Designing an antibody against an IS150 InsJ-like protein

The target is the InsJ-like helix-turn-helix domain-containing protein of the bacterial insertion element IS150.

Target sequence: MTKGRDTTPEERIEIVRECIAGGDDYGGIALKYKVSYQQIYTWTKKYREMGEAGLEDRRGHRVGTLPSRTPEEELRDRIAQLEREKYDLEMENALLKKVKELERRRR

The binder is an antibody Fv, numbered sequentially along each chain.

Starting design: VH: QVQLQQSGPELVKPGASVKISCKASGYIFLEYPMNWVKQRPGQGLEWIGRIRPLNNGINYSEKFKGKATLTADKSSSTAYMHLSSLTSVDSAVYFCARLVFLLSADSSRDYWGQGTSVTVSS VL: DILLTQSPAILSVSPGERVSLSCRASQSVIDFLHWYQQRTNGSPRPLIKYATTLLSGIPSRFSGSGSGTDFTLNINSVESEDIADYFCQQNLEATTTFGAGTKLELK

Folding the sequences together gives this model.
Amino acid sequence: MTKGRDTTPEERIEIVRECIAGGDDYGGIALKYKVSYQQIYTWTKKYREMGEAGLEDRRGHRVGTLPSRTPEEELRDRIAQLEREKYDLEMENALLKKVKELERRRR
Amino acid sequence: QVQLQQSGPELVKPGASVKISCKASGYIFLEYPMNWVKQRPGQGLEWIGRIRPLNNGINYSEKFKGKATLTADKSSSTAYMHLSSLTSVDSAVYFCARLVFLLSADSSRDYWGQGTSVTVSS
Amino acid sequence: DILLTQSPAILSVSPGERVSLSCRASQSVIDFLHWYQQRTNGSPRPLIKYATTLLSGIPSRFSGSGSGTDFTLNINSVESEDIADYFCQQNLEATTTFGAGTKLELK
């Protein structure tokens, strides 16, 4: 199970720019940088809409002003988590296949 | 050292089809998308599409939907482009290219094949 | 698709002159705009990534500027080896596009 991790705005910008340049390979980028699929997907959408300003930390630091989560919001978060876990496993399997193919080509 | 080696020139008649190959070496083929680009003589570059060998995900330029079909053979590290129903406007040089621009690494350099000339003659 | 319009189509200059080549995008590409050189019978050679970053091994007389929709490639003092076609490319969207190019020639 892969969870999102804390990142700095500078890290998010670099990760997102690489994701965009590679043609929106959210799963591959998530695996490479140890971030969640949902994080990179959301960051990429915000970056395309607002540029670097969309990746600033302020929105994530408003403790005490955040509304309580509804049961629907919690279920949506769980679905996103499960979809990310599925993608992480698929990408890990694909990466292992790539390494095996490279070893075979060198022979 | 990254190399993209394309198949040789094709001379064909109108209505025919061709299949161009692009063999990759020097990097992990599955890790990067492969792009295809058209260039008519004395003209600019036109992006045809991109295939992700890992999952066979494909994006096509709208102009080339129905004209080009992209495939990849993971075991031989070779990408293919099939062009159908050729006419004179399809006469061009076709490139495969790994187009990745990363901010922080030389590995983000583009690599281009040598080009494959396709000539459609009556 | 994002349209890239390059101007002029052909540019004739004297050796040693400063040259500016224009690339205009139909909508903002932020800085996901890259420049290529292509000599006769050659494959495209990347010069500049992300509007302004000069690639390793490219002479310092080349520079790029701009963001959003208007971009410029500059050659500070044109040399005979710079005779080539120059193309811009955007990859902000997954459906990447190229400009039609500017042919640079010496008088």

The site is a helical surface with an adjoining loop. Initially, the light chain meets target Arg17, Ile20, Ala21, Tyr47 and Arg48, while heavy-chain Arg52 hydrogen-bonds to the backbone of target Gly23. All structures and binding outcomes here come from computation, not experiment. Each step modifies the best design so far, called the template.

1. Heavy-chain P33A is paired with light-chain D31Y. The proline, in CDR-H1, has no steady target contact; the aspartate, in CDR-L1, forms a salt bridge with target Arg17. Incorporating both is predicted to reduce affinity sharply. No reliable pose emerges. Losing the charge pair is a plausible cause, although removing proline could also loosen its loop.

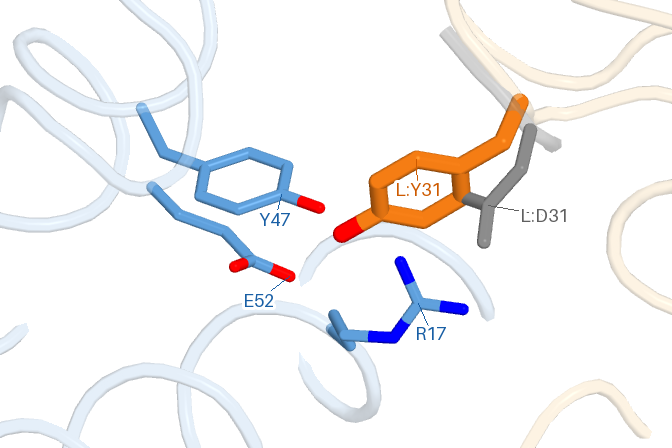
Light-chain D31Y near target Arg17, Tyr47 and Glu52, with the old side chain gray, the new one orange and target residues blue. In every panel, a dashed line is a polar contact in that particular model; the text follows the consensus of the predictions, so the two can differ.

2. Heavy-chain F29W and F101K come together. Phe29, in CDR-H1, makes no lasting contact, and Phe101, in CDR-H3, grazes target Ala21. With this pair, the binder likely ranks far below the template. The complex cannot be modelled confidently. Lysine may suit the nonpolar contact poorly, or tryptophan may crowd its own loop.

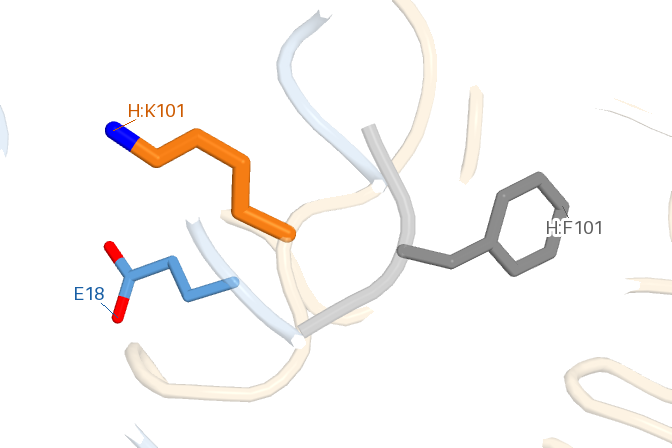
Heavy-chain F101K near target Glu18.

3. Heavy-chain L102N replaces a CDR-H3 leucine that only brushes target Glu18. The prediction for L102N: binding up against the template. Asparagine packs against Glu18 and hydrogen-bonds to both it and target Tyr33. An amide probably suits these polar groups better than a hydrocarbon does. This variant becomes the template.

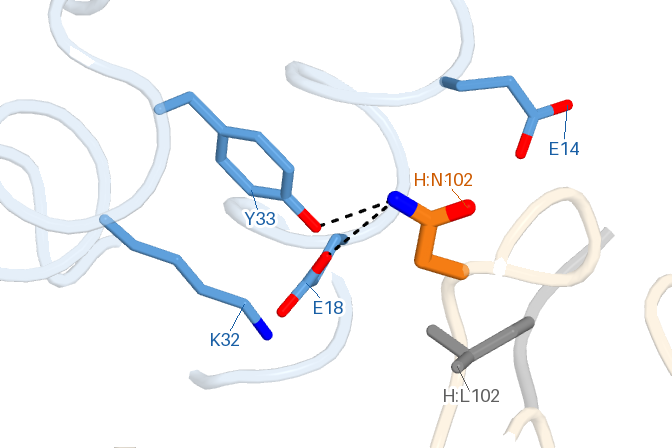
Heavy-chain L102N among target Glu14, Glu18, Lys32 and Tyr33.

4. Heavy-chain F101Y accompanies light-chain Y50L. Phe101 rests on target Ala21, and Tyr50, in CDR-L2, lies against target Arg17. The pair is a large predicted loss for binding, with no dependable pose. Adding a hydroxyl at one nonpolar contact or removing the ring beside the arginine could each be responsible.

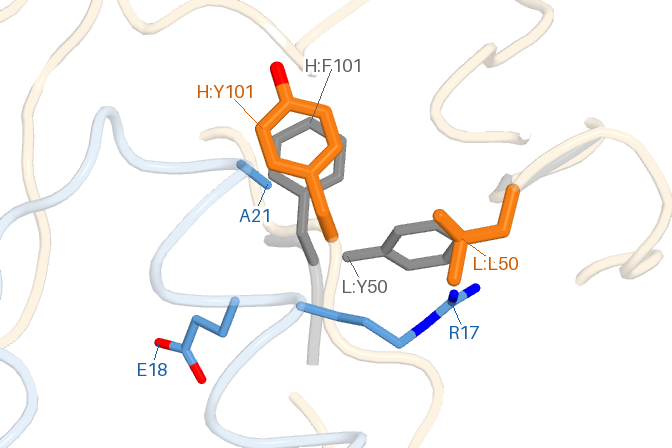
Heavy-chain F101Y and light-chain Y50L near target Arg17, Glu18 and Ala21.

5. Heavy-chain S107D adds negative charge at a CDR-H3 position with no steady target contact. In the model, S107D seems to leave affinity intact. Aspartate finds no partner either, which probably explains the indifference. The template keeps serine.

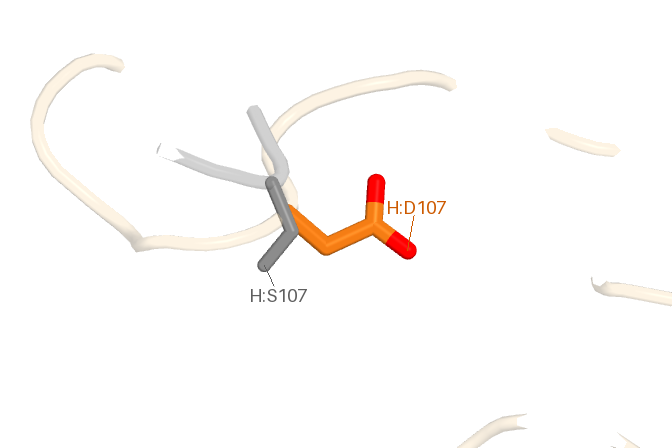
Heavy-chain S107D, with no target residue close enough to draw.

6. Heavy-chain G57K changes a CDR-H2 glycine that has no regular contact with the target. With G57K, the binder may well bind just as before, by prediction. Lysine hydrogen-bonds to the backbone of target Asp24 and packs on target Asp25. The cost of restraining and desolvating a flexible side chain may cancel these gains. Glycine stays.

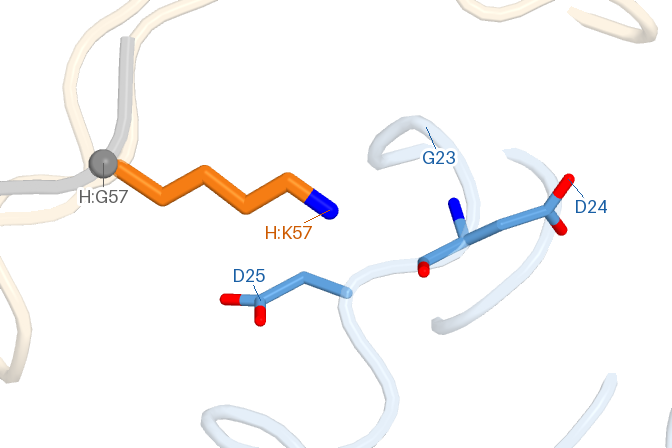
Heavy-chain G57K beside target Gly23, Asp24 and Asp25.

7. Heavy-chain R52Y replaces a CDR-H2 arginine that now forms a salt bridge with target Asp25 and a hydrogen bond to the backbone of target Gly22. Incorporating R52Y is expected to reduce affinity greatly. Tyrosine makes no steady contact, and the pose shifts: the light chain gains contacts with target Tyr47 and Arg48, but heavy-chain Arg50, Phe101 and Asn102 each lose one. Arginine's charge probably anchors the heavy chain to this acidic loop.

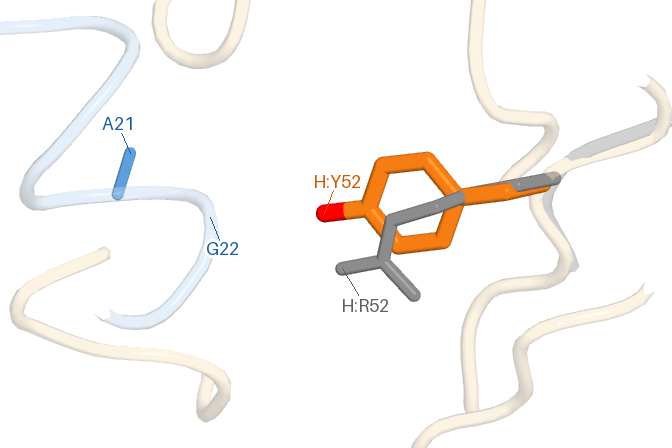
Heavy-chain R52Y near target Ala21 and Gly22.

8. Heavy-chain E31V is combined with light-chain F32Q. Glu31, in CDR-H1, touches target Met91, while Phe32, in CDR-L1, packs against target Arg17, Ile20 and Tyr47. With both, the binder likely ranks far below the template. In a shifted pose, valine touches target Leu95, and glutamine keeps only Tyr47, adding a hydrogen bond to it. The heavy-chain Arg52 salt bridge disappears, and light-chain Asp31 approaches the like-charged target Glu52. Losing the ring's broad packing may matter, though neither substitution is isolated.

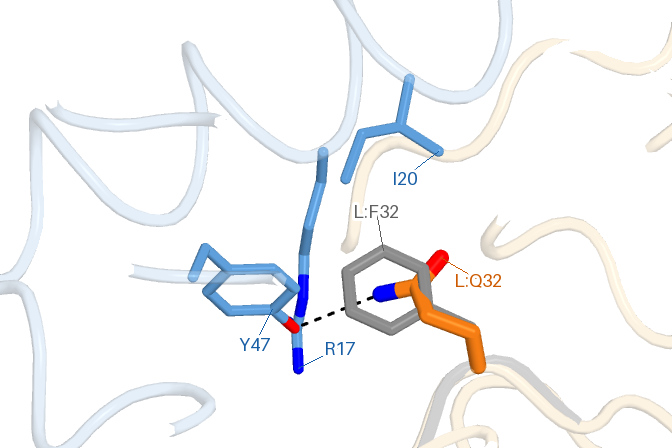
Light-chain F32Q near target Arg17, Ile20 and Tyr47.

9. Light-chain F32Y adds one hydroxyl to the ring lying against target Arg17, Ile20 and Tyr47. The computed result for F32Y: binding steeply down against the template. Tyrosine keeps all three neighbours, and heavy-chain Glu31 gains a contact with target Lys32, so the contacts do not explain the drop. Perhaps the hydroxyl is buried without a hydrogen-bonding partner.

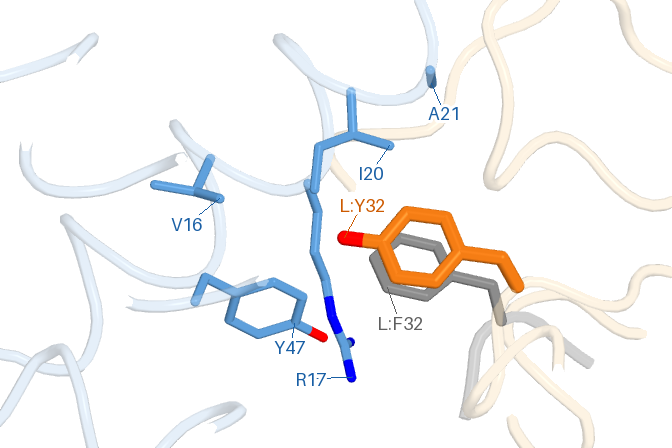
Light-chain F32Y among target Val16, Arg17, Ile20, Ala21 and Tyr47.

10. Light-chain Y50L, this time alone, replaces the ring against target Arg17. Y50L is a predicted loss for binding. Leucine still touches Arg17, but heavy-chain Arg50 loses its hydrogen bond to the backbone of target Gly22. An aromatic face probably complements arginine better than a branched aliphatic group. The loss is smaller than in step 4, suggesting that heavy-chain F101Y contributed there.

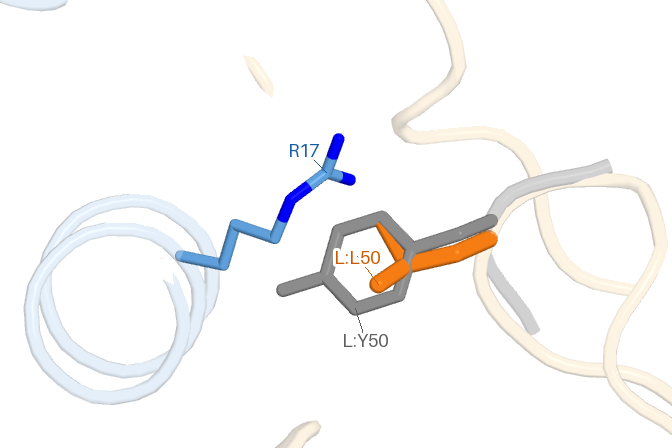
Light-chain Y50L beside target Arg17.

11. Heavy-chain L54P is joined by light-chain I30R. Leu54, in CDR-H2, packs on target Leu31 and Tyr87; Ile30, in CDR-L1, has no steady contact. In the model, the pair seems to enhance affinity. Proline has no lasting target contact, while the new arginine hydrogen-bonds to the backbone of target Arg48. As the pose shifts, heavy-chain Glu31 meets target Lys32, and heavy-chain Arg52 trades its Gly22 hydrogen bond and Asp25 packing for packing on target Gly28. Arginine's reach or proline's rigidity could explain the gain. Both enter the template.

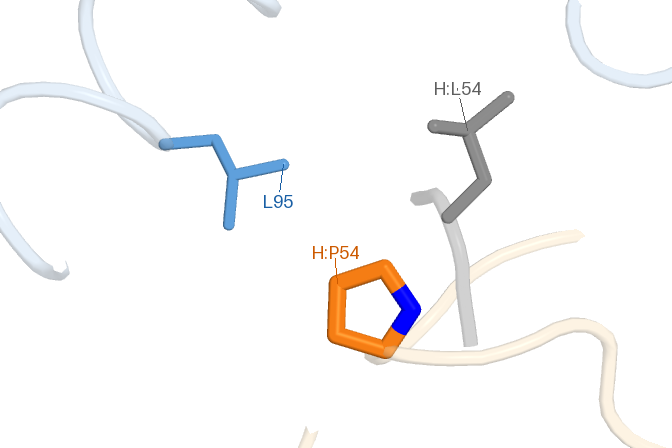
Heavy-chain L54P near target Leu95.

12. Light-chain Y50R puts a positive charge in place of the ring on target Arg17. With Y50R, the binder may well bind far less avidly, as no credible pose is predicted. Repulsion between the arginines is a reasonable inference, and, like leucine, this replacement gives up the aromatic face.

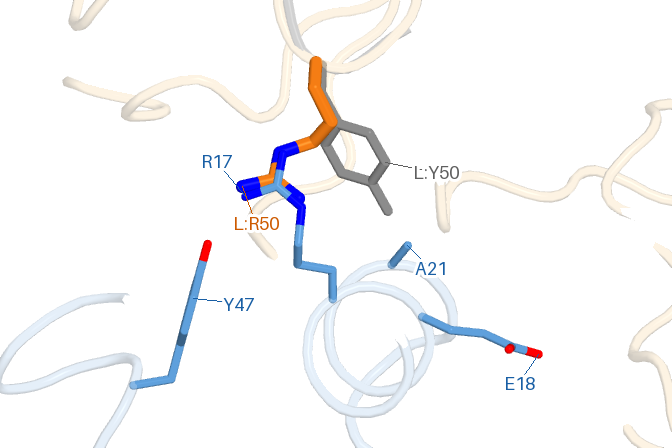
Light-chain Y50R near target Arg17, Glu18, Ala21 and Tyr47.

13. Heavy-chain L103F comes with light-chain L92V. Leu103, in CDR-H3, hydrogen-bonds through its backbone to target Glu14; Leu92, in CDR-L3, lightly touches target Ile20 and Arg48. Incorporating both is predicted to reduce affinity severely. Valine keeps those faint contacts, but phenylalanine has no steady partner, and heavy-chain Asn102 also leaves Glu14 as the pose shifts. The bulkier ring may displace CDR-H3, although valine cannot be cleared.

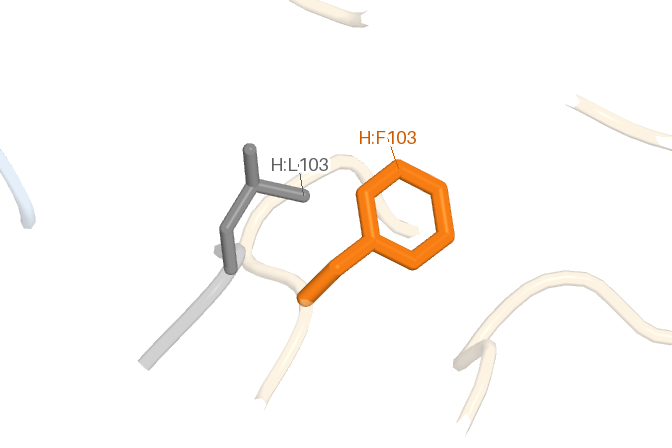
Heavy-chain L103F, with no target residue within drawing range.

14. Heavy-chain G57F enlarges a glycine that now just reaches target Asp25. With G57F, the binder likely ranks below the template. The ring packs on target Asp24 and Asp25, and the pose moves. CDR-H1 gains contacts with target Glu90, Met91 and Leu95 but loses Lys32, while CDR-H3 loses Glu14. Since lysine was tolerated on an earlier template, the trouble may be a rigid, nonpolar ring against acidic residues.

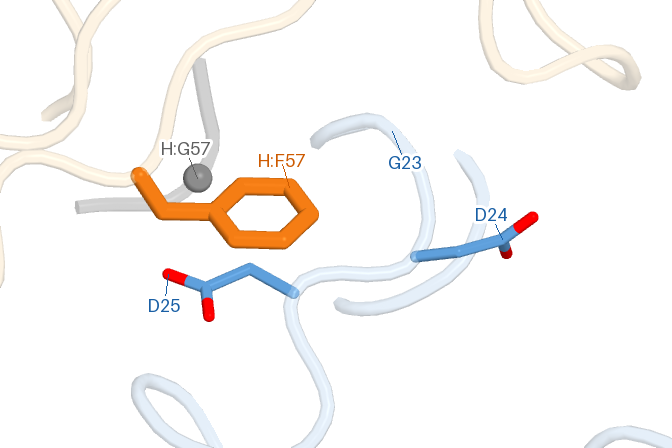
Heavy-chain G57F beside target Gly23, Asp24 and Asp25.

15. Light-chain D31L and F32Y alter both the salt bridge to target Arg17 and the ring packed on target Arg17, Ile20 and Tyr47. The prediction for this pair: binding far down against the template. No trustworthy pose is found. Leucine cannot pair charges with arginine, but F32Y was already damaging alone, so the aspartate's share remains uncertain.

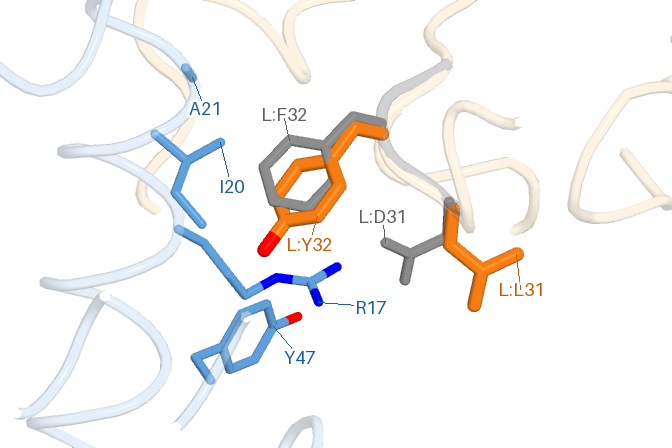
Light-chain D31L and F32Y near target Arg17, Ile20, Ala21 and Tyr47.

16. Heavy-chain G57N is paired with light-chain L92M. The glycine skims target Asp25, and the leucine skims target Ile20 and Arg48. Together they are a predicted loss for binding. Asparagine hydrogen-bonds to Asp25, and the methionine backbone to Arg48. However, the pose shifts, bringing CDR-H1 onto target Glu90 and Met91 and breaking the heavy-chain Glu31 contact with target Lys32 and the heavy-chain Leu103 bond to target Glu14. As in step 14, the losses may outweigh the new contacts, though neither substitution can be singled out.

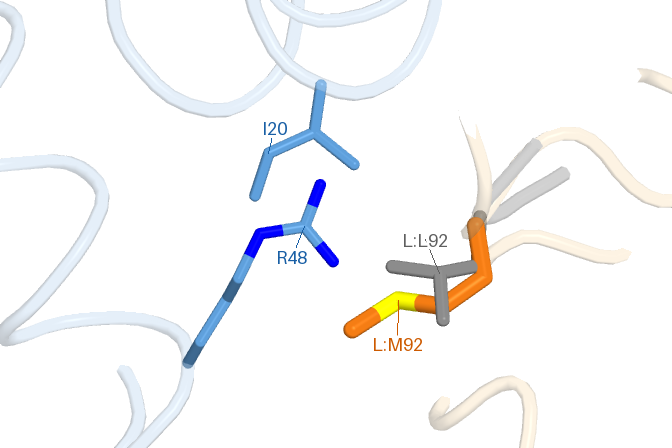
Light-chain L92M near target Ile20 and Arg48.

The best design is the template from step 11, carrying heavy-chain L54P and L102N and light-chain I30R. It is predicted to bind far better than the start, with moderate confidence in the modelled interface.

Final design: VH: QVQLQQSGPELVKPGASVKISCKASGYIFLEYPMNWVKQRPGQGLEWIGRIRPPNNGINYSEKFKGKATLTADKSSSTAYMHLSSLTSVDSAVYFCARLVFNLSADSSRDYWGQGTSVTVSS VL: DILLTQSPAILSVSPGERVSLSCRASQSVRDFLHWYQQRTNGSPRPLIKYATTLLSGIPSRFSGSGSGTDFTLNINSVESEDIADYFCQQNLEATTTFGAGTKLELK

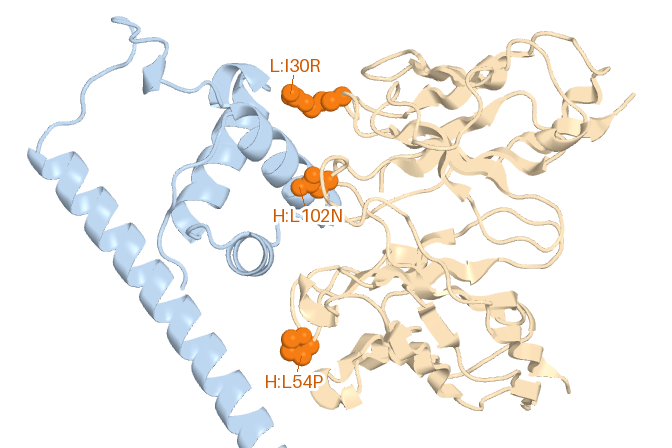
The final complex, with the target pale blue, the binder pale orange and side chains that differ from the start as orange spheres.

Around target Arg17, the predictions favor light-chain Phe32, which also covers target Ile20 and Tyr47, and aromatic light-chain Tyr50. Light-chain Asp31 supplies a salt bridge, though it was never changed alone. Heavy-chain Phe101 and light-chain Asn91 pack on target Ala21.

Elsewhere, the predictions favor polar partners: a small amide at heavy-chain 102 for target Glu14, Glu18 and Tyr33, and arginine at heavy-chain 52 for target Asp25. Heavy-chain Arg50 bonds to the backbone of target Gly22. Light-chain Arg30, reaching the backbone of target Arg48, is favored together with heavy-chain Pro54.

The predictions argue against a hydroxyl on light-chain Phe32, leucine or positive charge at light-chain 50, and aromatic rings at heavy-chain 52 or 57. They also disfavor new contacts that come at the expense of the CDR-H3 hold on target Glu14.